The target is a DinB-like domain-containing protein from Acidobacteriota, and the sequence used here may be just one domain of it. The site is built largely from loops and short helical pieces, with exposed leucines, prolines and aromatic rings interspersed with basic side chains. The binder is a 79-residue minibinder with three helices.

Target sequence: MADIVPILEHLARARGGLLSAADAVSRSVWQTPPRSGAWSAAEVIAHLTMVEARITNGAAKLVSGAAPHVPRIKRLHLPVWLAEWRGFRAKTPIPLDPKLVGEKEAMLAGLRELRQRTLGLLEENRERELSAYRWPHPFLGSLDFYQWFRMIAHHEARHTKQILEIVETFQK

Starting binder sequence: QYYIKLFKGPINGDLSEEEFKDFFLFLVEVVKKNGGGDPESKEFLKDIKSMSPEELEAYIKYMYGHMKYFIYNYKYGVQ

A model of the two together, with the target as the first chain:
């Protein structure tokens, strides 16, 4: 039976780091890109919100139905810590939703509300074994339910490093 | 970004199957170098090692096709 406690602990550690980094970004530069073509801290947070929302909402919908059969060849995946590895970059094909970009406190509140939905989904399904629910990540391969939520933690940690670089740029 | 420069930007559907194969095999080496202590990385490397060349080629081709389908549909309005 899958134990969600390590996932919950990892999500909490990643969120602590992210919020600490975001706290260091003053309101005056929250929406200011550190250089041409780069995301501002606001845009990084909007991206994280969009990604977690898609995963949590998609996972909730999928686990309400039957688990699809996935042949062995289609079950291979790269380790999800690669979502944190900064030598890999895939450009998101979806532009940021401009409605997600706003004031620092409001955006962080929205991010916290979303995480409560994510944690709720994990808790609501604690007594189930969901490793049979698999769906593909375009670059990491076929991830099961638990691997997707571990991927969220790694993805968040990746972008924490990006925000810390933004902080350094404006403190120079 | 490291891979932006190597592939003339992020992965956006322009990769050939052969370029994607090279990228995938590079990621296997990254996992070998950086995945120490991670059970998922050990399992991944064990799975890769257990595949015949034909199985690995089939998997890479599947991953390539799925990546292109996802990026195309995402970019051009399916989601």
């Amino acid at each position: 039976m899958a134990d969600i406690v390590p996932i919950l602990e990892h999500l909490a550690r990643a969120r602590g780091g992210l919020l600490s980094a975001a706290d260091a970004v003053s309101r005056s530069v929250w929406q200011t890109p550190p250089r041409s073509g780069a995301w501002s801290a606001a845009e990084v947070i909007a991206h994280l919100t969009m990604v977690e929302a898609r995963i949590t909402n998609g996972a909730a919908k999928l686990v309400s139905g039957a688990a699809p059969h996935v042949p062995r060849i289609k079950r291979l995946h790269l380790p999800v810590w690669l979502a944190e590895w900064r030598g890999f970059r895939a450009k998101t094909p979806i532009p940021l939703d401009p409605k997600l970009v706003g004031e620092k406190e409001a955006m962080l509140a929205g991010l916290r509300e979303l995480r409560q939905r994510t944690l709720g989904l994990l808790e609501e399904n604690r007594e189930r074994e969901l490793s049979a629910y698999r769906w593909p990540h375009p670059f990491l391969g076929s991830l099961d339910f638990y691997q997707w939520f571990r991927m969220i933690a790694h993805h968040e940690a990746r972008h924490t490093k990006q925000i810390l670089e933004i902080v350094e740029t404006f403190q120079k | 970004q490291y891979y932006i420069k190597l592939f003339k930007g992020p992965i956006n559907g322009d990769l050939s199957e052969e370029e994607f194969k090279d990228f995938f095999l590079f990621l296997v080496e990254v996992v070998k170098k950086n995945g120490g202590g991670d059970p998922e990385s050990k399992e991944f490397l064990k799975d890769i090692k257990s595949m015949s060349p034909e199985e690995l080629e089939a998997y890479i081709k599947y991953m390539y096709g799925h990546m292109k389908y996802f990026i195309y549909n995402y970019k051009y309005g399916v989601q």

All the structures and effects described here are computed rather than measured, with each predicted complex judged at its interface.

At the outset, the binder's first two helices lie along the target stretch from Leu76 to Phe88, while its third runs past target Ile73, the segment from Pro136 to Gly141, and Pro93. Each step is made on the baseline, meaning the best design so far, and compared with it.

The first step is K75W, and predicted affinity stays about the same. Binder Lys75, in the third helix, only grazes target Pro93, whereas the tryptophan rests against both Thr92 and Pro93. Elsewhere, binder Tyr59 loses its hydrogen bond to the backbone of target Leu76. The gain and loss may cancel, and the lysine stays.

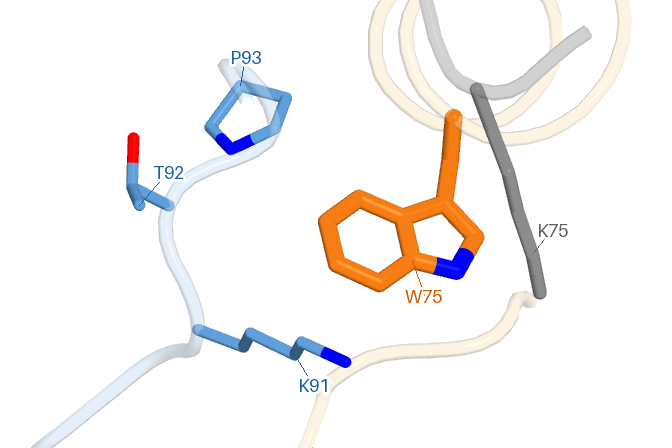
K75W beside target Lys91, Thr92 and Pro93, with the old side chain in gray, the new one in orange and target residues in blue. Dashes in these pictures mark polar contacts in a single prediction; the text goes by what most predictions agree on, which may be fewer bonds.

Q1L comes next, with a neutral predicted effect. At the binder's N-terminus, neither glutamine nor leucine makes lasting contact with the target, so the added hydrophobic surface presumably has nothing to cover. The baseline is unchanged.

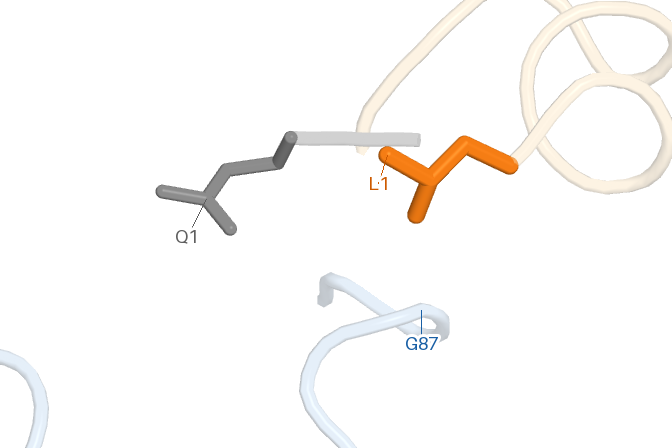
Q1L near target Gly87, with the old binder laid onto the new pose.

With E40A, predicted affinity falls. Binder Glu40, in the second helix, forms a salt bridge with target Arg150, hydrogen-bonds to His77 and the Val80 backbone, and lies against His77, Pro79 and Val80. Alanine keeps only a faint touch on Pro79, and binder Ile71 also comes away from target Phe139. A methyl group cannot replace a carboxylate's polar interactions, which probably explains the drop. Glutamate is retained.

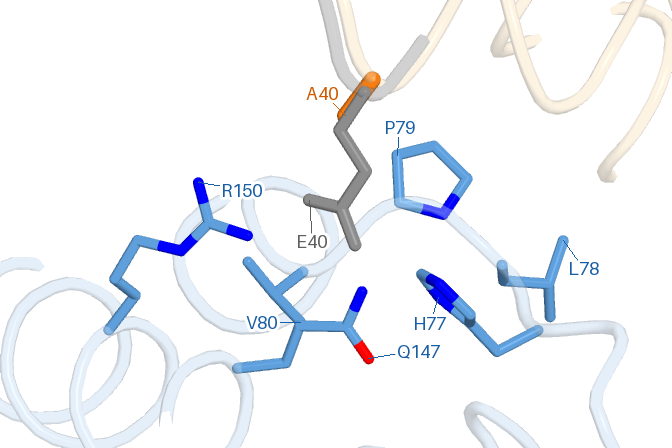
E40A with target His77, Pro79, Val80 and Arg150.

M67Q leaves predicted affinity essentially level. In the binder's third helix, glutamine sits against target Phe139 as methionine does, although binder Tyr59 loses its hydrogen bond to the target backbone. A polar side chain of similar length seems able to supply this contact, but the mutation is not adopted.

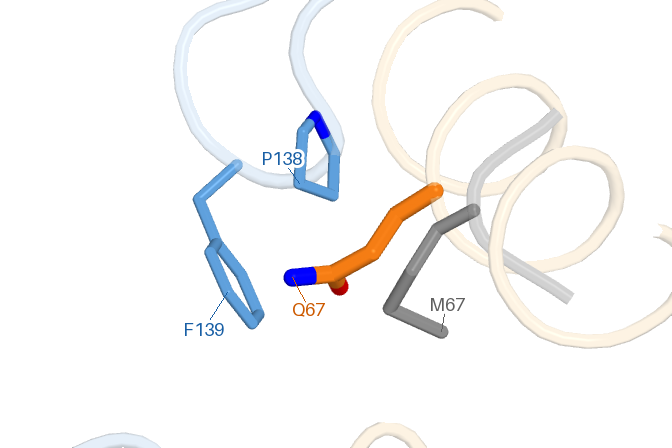
M67Q next to target Pro138 and Phe139.

The following step, K75G, is expected neither to help nor to hurt. Glycine brushes target Pro93 and Ile94, hardly different from the lysine's slight contact. Binder His66 picks up target His137, while binder Tyr74 loses Pro93. Since tryptophan and glycine both fare like lysine, this side chain appears to contribute little, and the starting design remains the baseline.

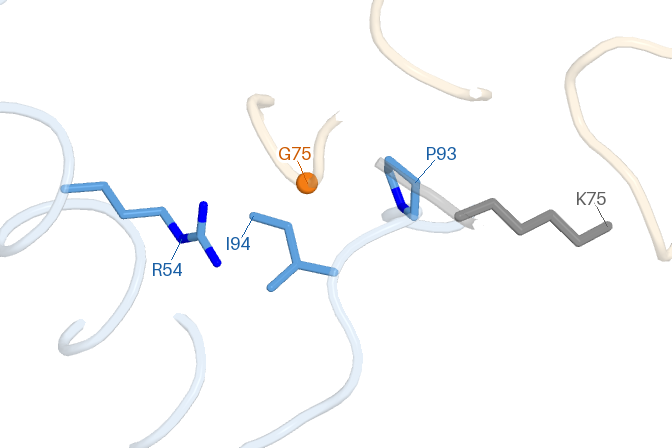
K75G near target Arg54, Pro93 and Ile94, with the old binder laid onto the new pose.

For I71Y, the predicted effect is positive. Binder Ile71, in the third helix, contacts only target Phe139. Tyrosine keeps that contact, extends to Pro93 and makes a hydrogen bond to the backbone of Lys91. The likely advantage is that its ring spans nonpolar surfaces on separate target loops while its hydroxyl finds a polar partner, which isoleucine cannot do. Tyr71 joins the baseline.

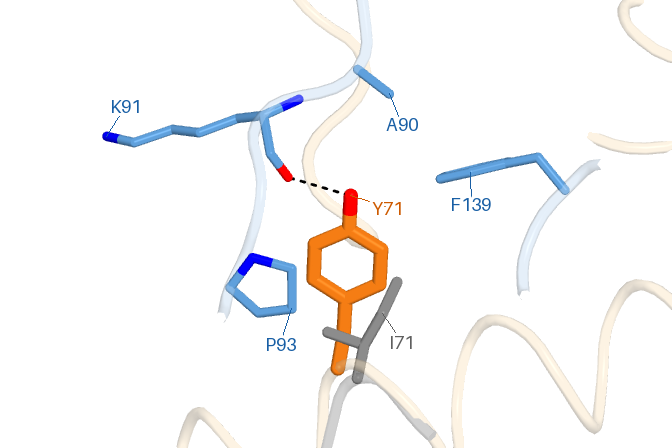
I71Y among target Ala90, Lys91, Pro93 and Phe139.

Predicted affinity rises with F44V. In the binder's second helix, valine meets the same target residues as phenylalanine: His77, Leu78 and Pro79. The differences lie elsewhere, as binder Val31 gains target Leu82 and binder Met63 gains target Pro138. Meanwhile, binder Tyr3 leaves target Trp85 and Gly87, and binder Asp47 leaves target Leu76. The smaller side chain may let the helices settle more comfortably against the target, though the contacts alone do not establish that. Val44 is carried forward.

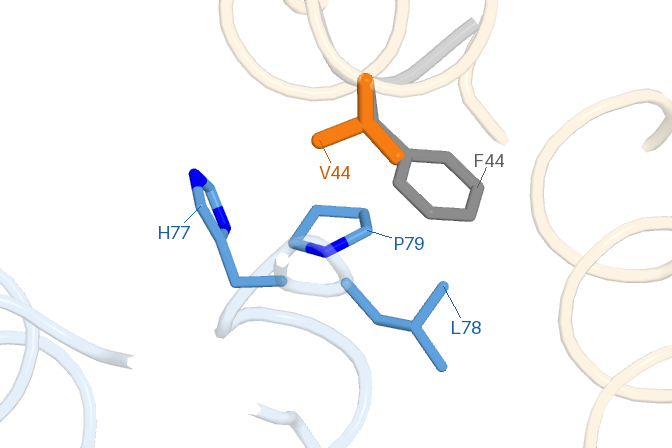
F44V against target His77, Leu78 and Pro79.

G35S and F70V are made together, and the predicted effect is negligible. In the loop after the binder's first helix, serine skims target Trp81 just as glycine does. In the third helix, valine preserves the phenylalanine's contacts with target Pro93 and Pro138, suggesting that a ring is not essential for reaching these prolines. Neither mutation is kept.

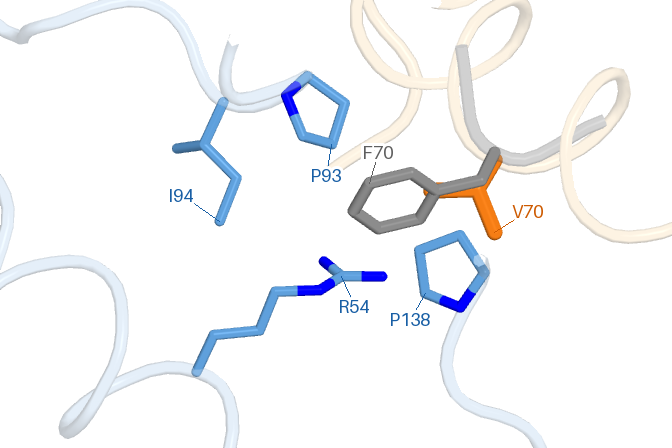
F70V with target Arg54, Pro93, Ile94 and Pro138.

The pair F7Y and H66Y is expected to help. Phe7, in the binder's N-terminal loop, has only marginal contact with target Gly87, whereas Tyr7 forms a backbone-to-backbone hydrogen bond with it and leans on Phe88. Nearby, binder Ile4 and Leu6 gain target Trp85 and Gly87, respectively. Because the new bond does not use the tyrosine hydroxyl, it probably reflects a repositioned loop.

In the third helix, binder His66 touches target Pro136 and Pro138 and hydrogen-bonds to the Pro136 backbone. Tyrosine gives up that bond but lies across Pro136, His137 and Pro138, a surface that plausibly suits a broader ring. The benefit cannot be assigned to either mutation alone, and both enter the baseline.

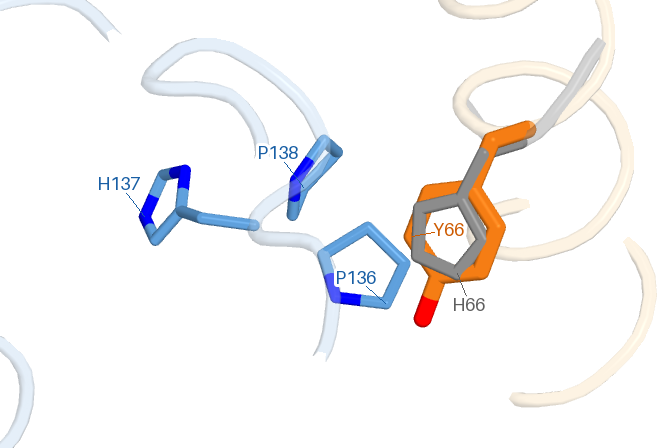
H66Y alongside target Pro136, His137 and Pro138.

F24Y with N34W has a strongly negative predicted effect. In the baseline, these first-helix residues contact target Leu78 and Trp81, respectively. The double mutant yields no reliable binding pose, so its contacts cannot be interpreted. A hydroxyl beside the leucine could be unfavorable, or the new tryptophan could fit poorly, but both ideas are conjecture. The pair is dropped.

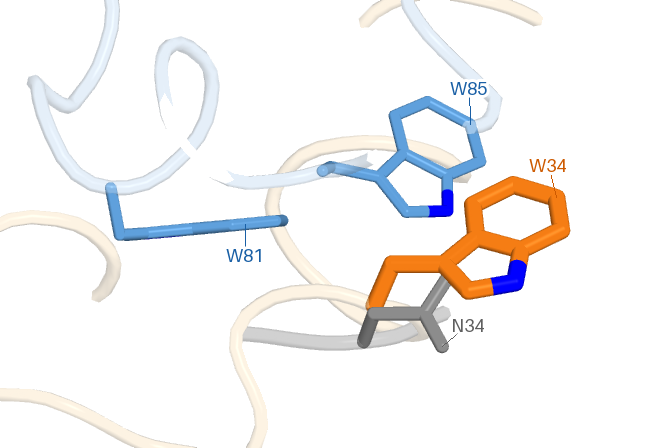
N34W near target Trp81 and Trp85.

When P10A and F70L are combined, predicted affinity falls sharply. Pro10, in the binder's N-terminal loop, rests on target Lys91, while alanine loses that contact and only just reaches Phe139. Leucine at binder position 70 keeps target Pro138 but not Pro93. The loop also rearranges: binder Ile4, Leu6 and Tyr7 lose their hold on target Trp85 and Gly87, while binder Tyr3, Ile4 and Phe26 meet target Phe88.

Proline may be holding the loop in shape, and the earlier tolerance of valine at position 70 casts some suspicion on P10A. However, valine retains Pro93 and leucine does not, so either mutation could be responsible. Neither is carried forward.

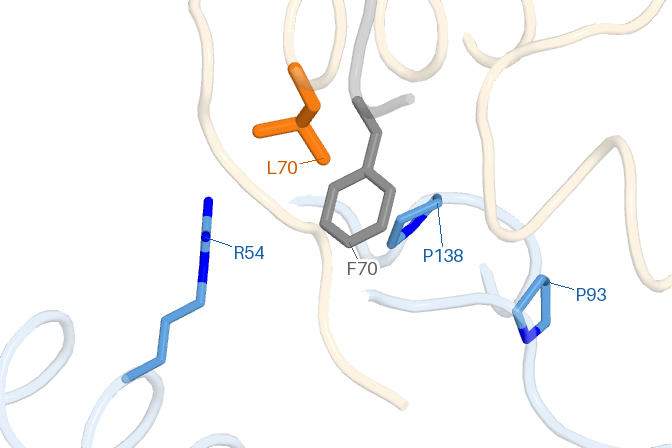
F70L with target Arg54, Pro93 and Pro138.

E40D is expected to hurt badly. Aspartate keeps the salt bridge to target Arg150 and touches Pro79 and Val80, but it loses the glutamate's contact with His77 and its hydrogen bond to the Val80 backbone. The whole pose shifts. Binder Val30 and Lys33 meet target Leu82 and Trp81, binder Glu43 hydrogen-bonds to target Gln147, and the N-terminal contacts with target Trp85 and Gly87 disappear.

Taken with the alanine result, this suggests that length matters as well as charge. One methylene shorter, aspartate apparently cannot reach the arginine and the backbone together. The baseline keeps Glu40.

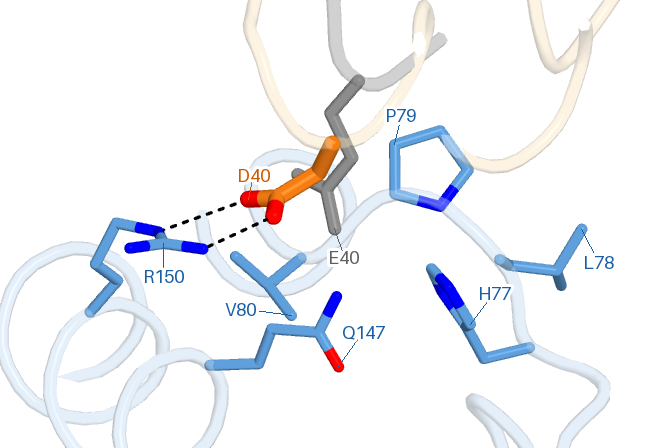
E40D with target His77, Pro79, Val80, Gln147 and Arg150.

The predicted effect of V31I is negative. Binder Val31, in the first helix, fits against target Pro79 and Leu82, and isoleucine adds Leu78. Farther away, binder Ile4 and Leu6 lose target Trp85 and Gly87, and binder Glu55 loses target Ile73. The extra carbon may crowd an already filled patch and nudge the binder out of position, so valine stays.

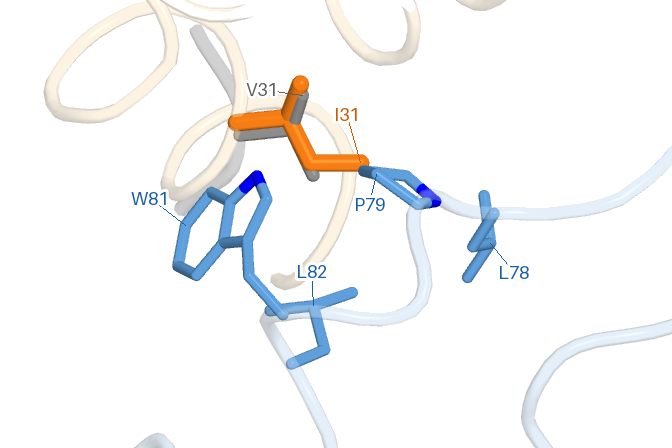
V31I against target Leu78, Pro79, Trp81 and Leu82.

Y74H makes no appreciable difference to predicted affinity. Near the end of the binder's third helix, histidine preserves the tyrosine's hydrogen bond to target Arg54 and its contacts with Pro93 and Ile94, losing only the packing against the arginine. A smaller polar ring seems sufficient. The N-terminal contacts with target Trp85 and Gly87 vanish here too, so their loss alone is unlikely to explain the earlier declines. Tyr74 remains in the baseline.

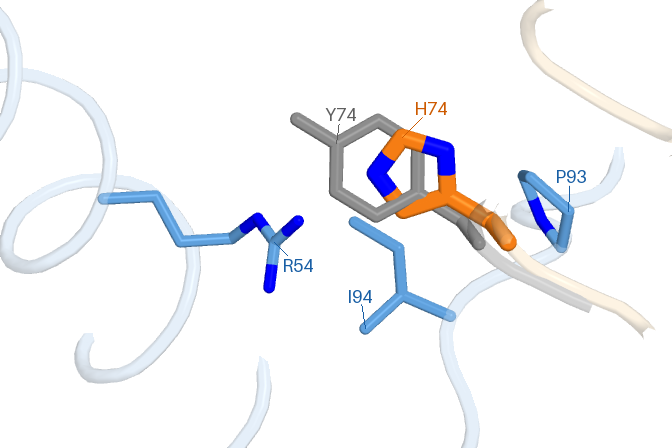
Y74H beside target Arg54, Pro93 and Ile94.

With N34Y, predicted affinity holds steady. Binder Asn34 contacts target Trp81, and tyrosine reaches both Trp81 and Trp85, while binder Tyr71 loses its packing against target Lys91. The position can evidently accommodate an aromatic ring, so aromatic character here does not by itself explain the result of F24Y with N34W. The mutation is not adopted.

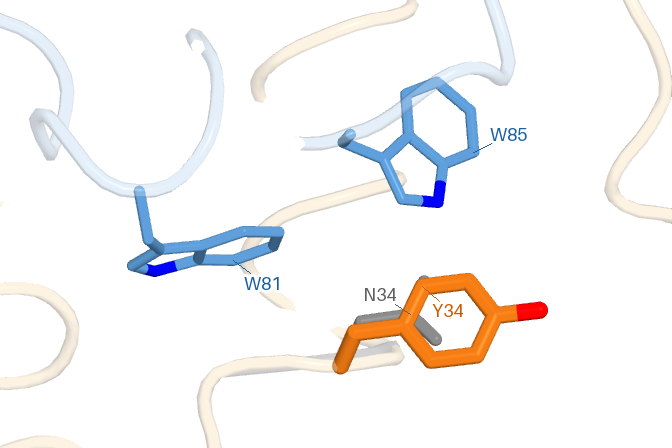
N34Y next to target Trp81 and Trp85.

The best design overall therefore carries F7Y, F44V, H66Y and I71Y. Its predicted affinity is far above that of the starting binder, and its interface is modelled with confidence.

Final binder sequence: QYYIKLYKGPINGDLSEEEFKDFFLFLVEVVKKNGGGDPESKEVLKDIKSMSPEELEAYIKYMYGYMKYFYYNYKYGVQ

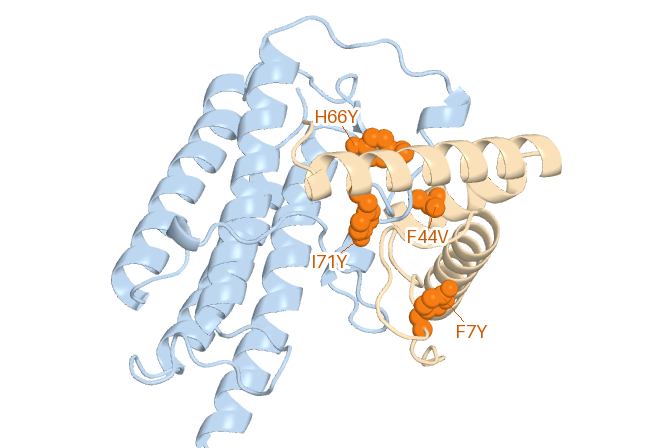
The whole final complex, with the target in pale blue, the binder in pale orange and side chains that differ from the start as orange spheres.

For this target, the predictions favor a broad nonpolar interface with well-placed polar anchors. Binder Glu40 is the clearest anchor, long enough to reach both target Arg150 and the Val80 backbone. Around target Leu78 and Pro79, compact side chains are preferred, with valine at binder positions 31 and 44. Binder Phe23, Phe24, Phe26, Leu27 and Val30 cover target Leu78, Trp85 and Phe88 in the model, though none is varied alone.

On the third helix, the predictions favor tyrosine at position 71, bridging target Pro93 and Phe139 and bonding to the Lys91 backbone. Tyr66 over target Pro136 to Pro138 and Tyr7 beside target Gly87 and Phe88 are supported as a pair. Binder position 74 accepts either tyrosine or histidine as a hydrogen-bonding ring for target Arg54, while positions 1, 67 and 75 are indifferent to the substitutions tried.

The predictions argue against shortening Glu40, enlarging Val31, and combining F24Y with N34W or P10A with F70L. Extra contact from a larger side chain is not enough in itself, and appears to pay only when the surrounding interface can accommodate it.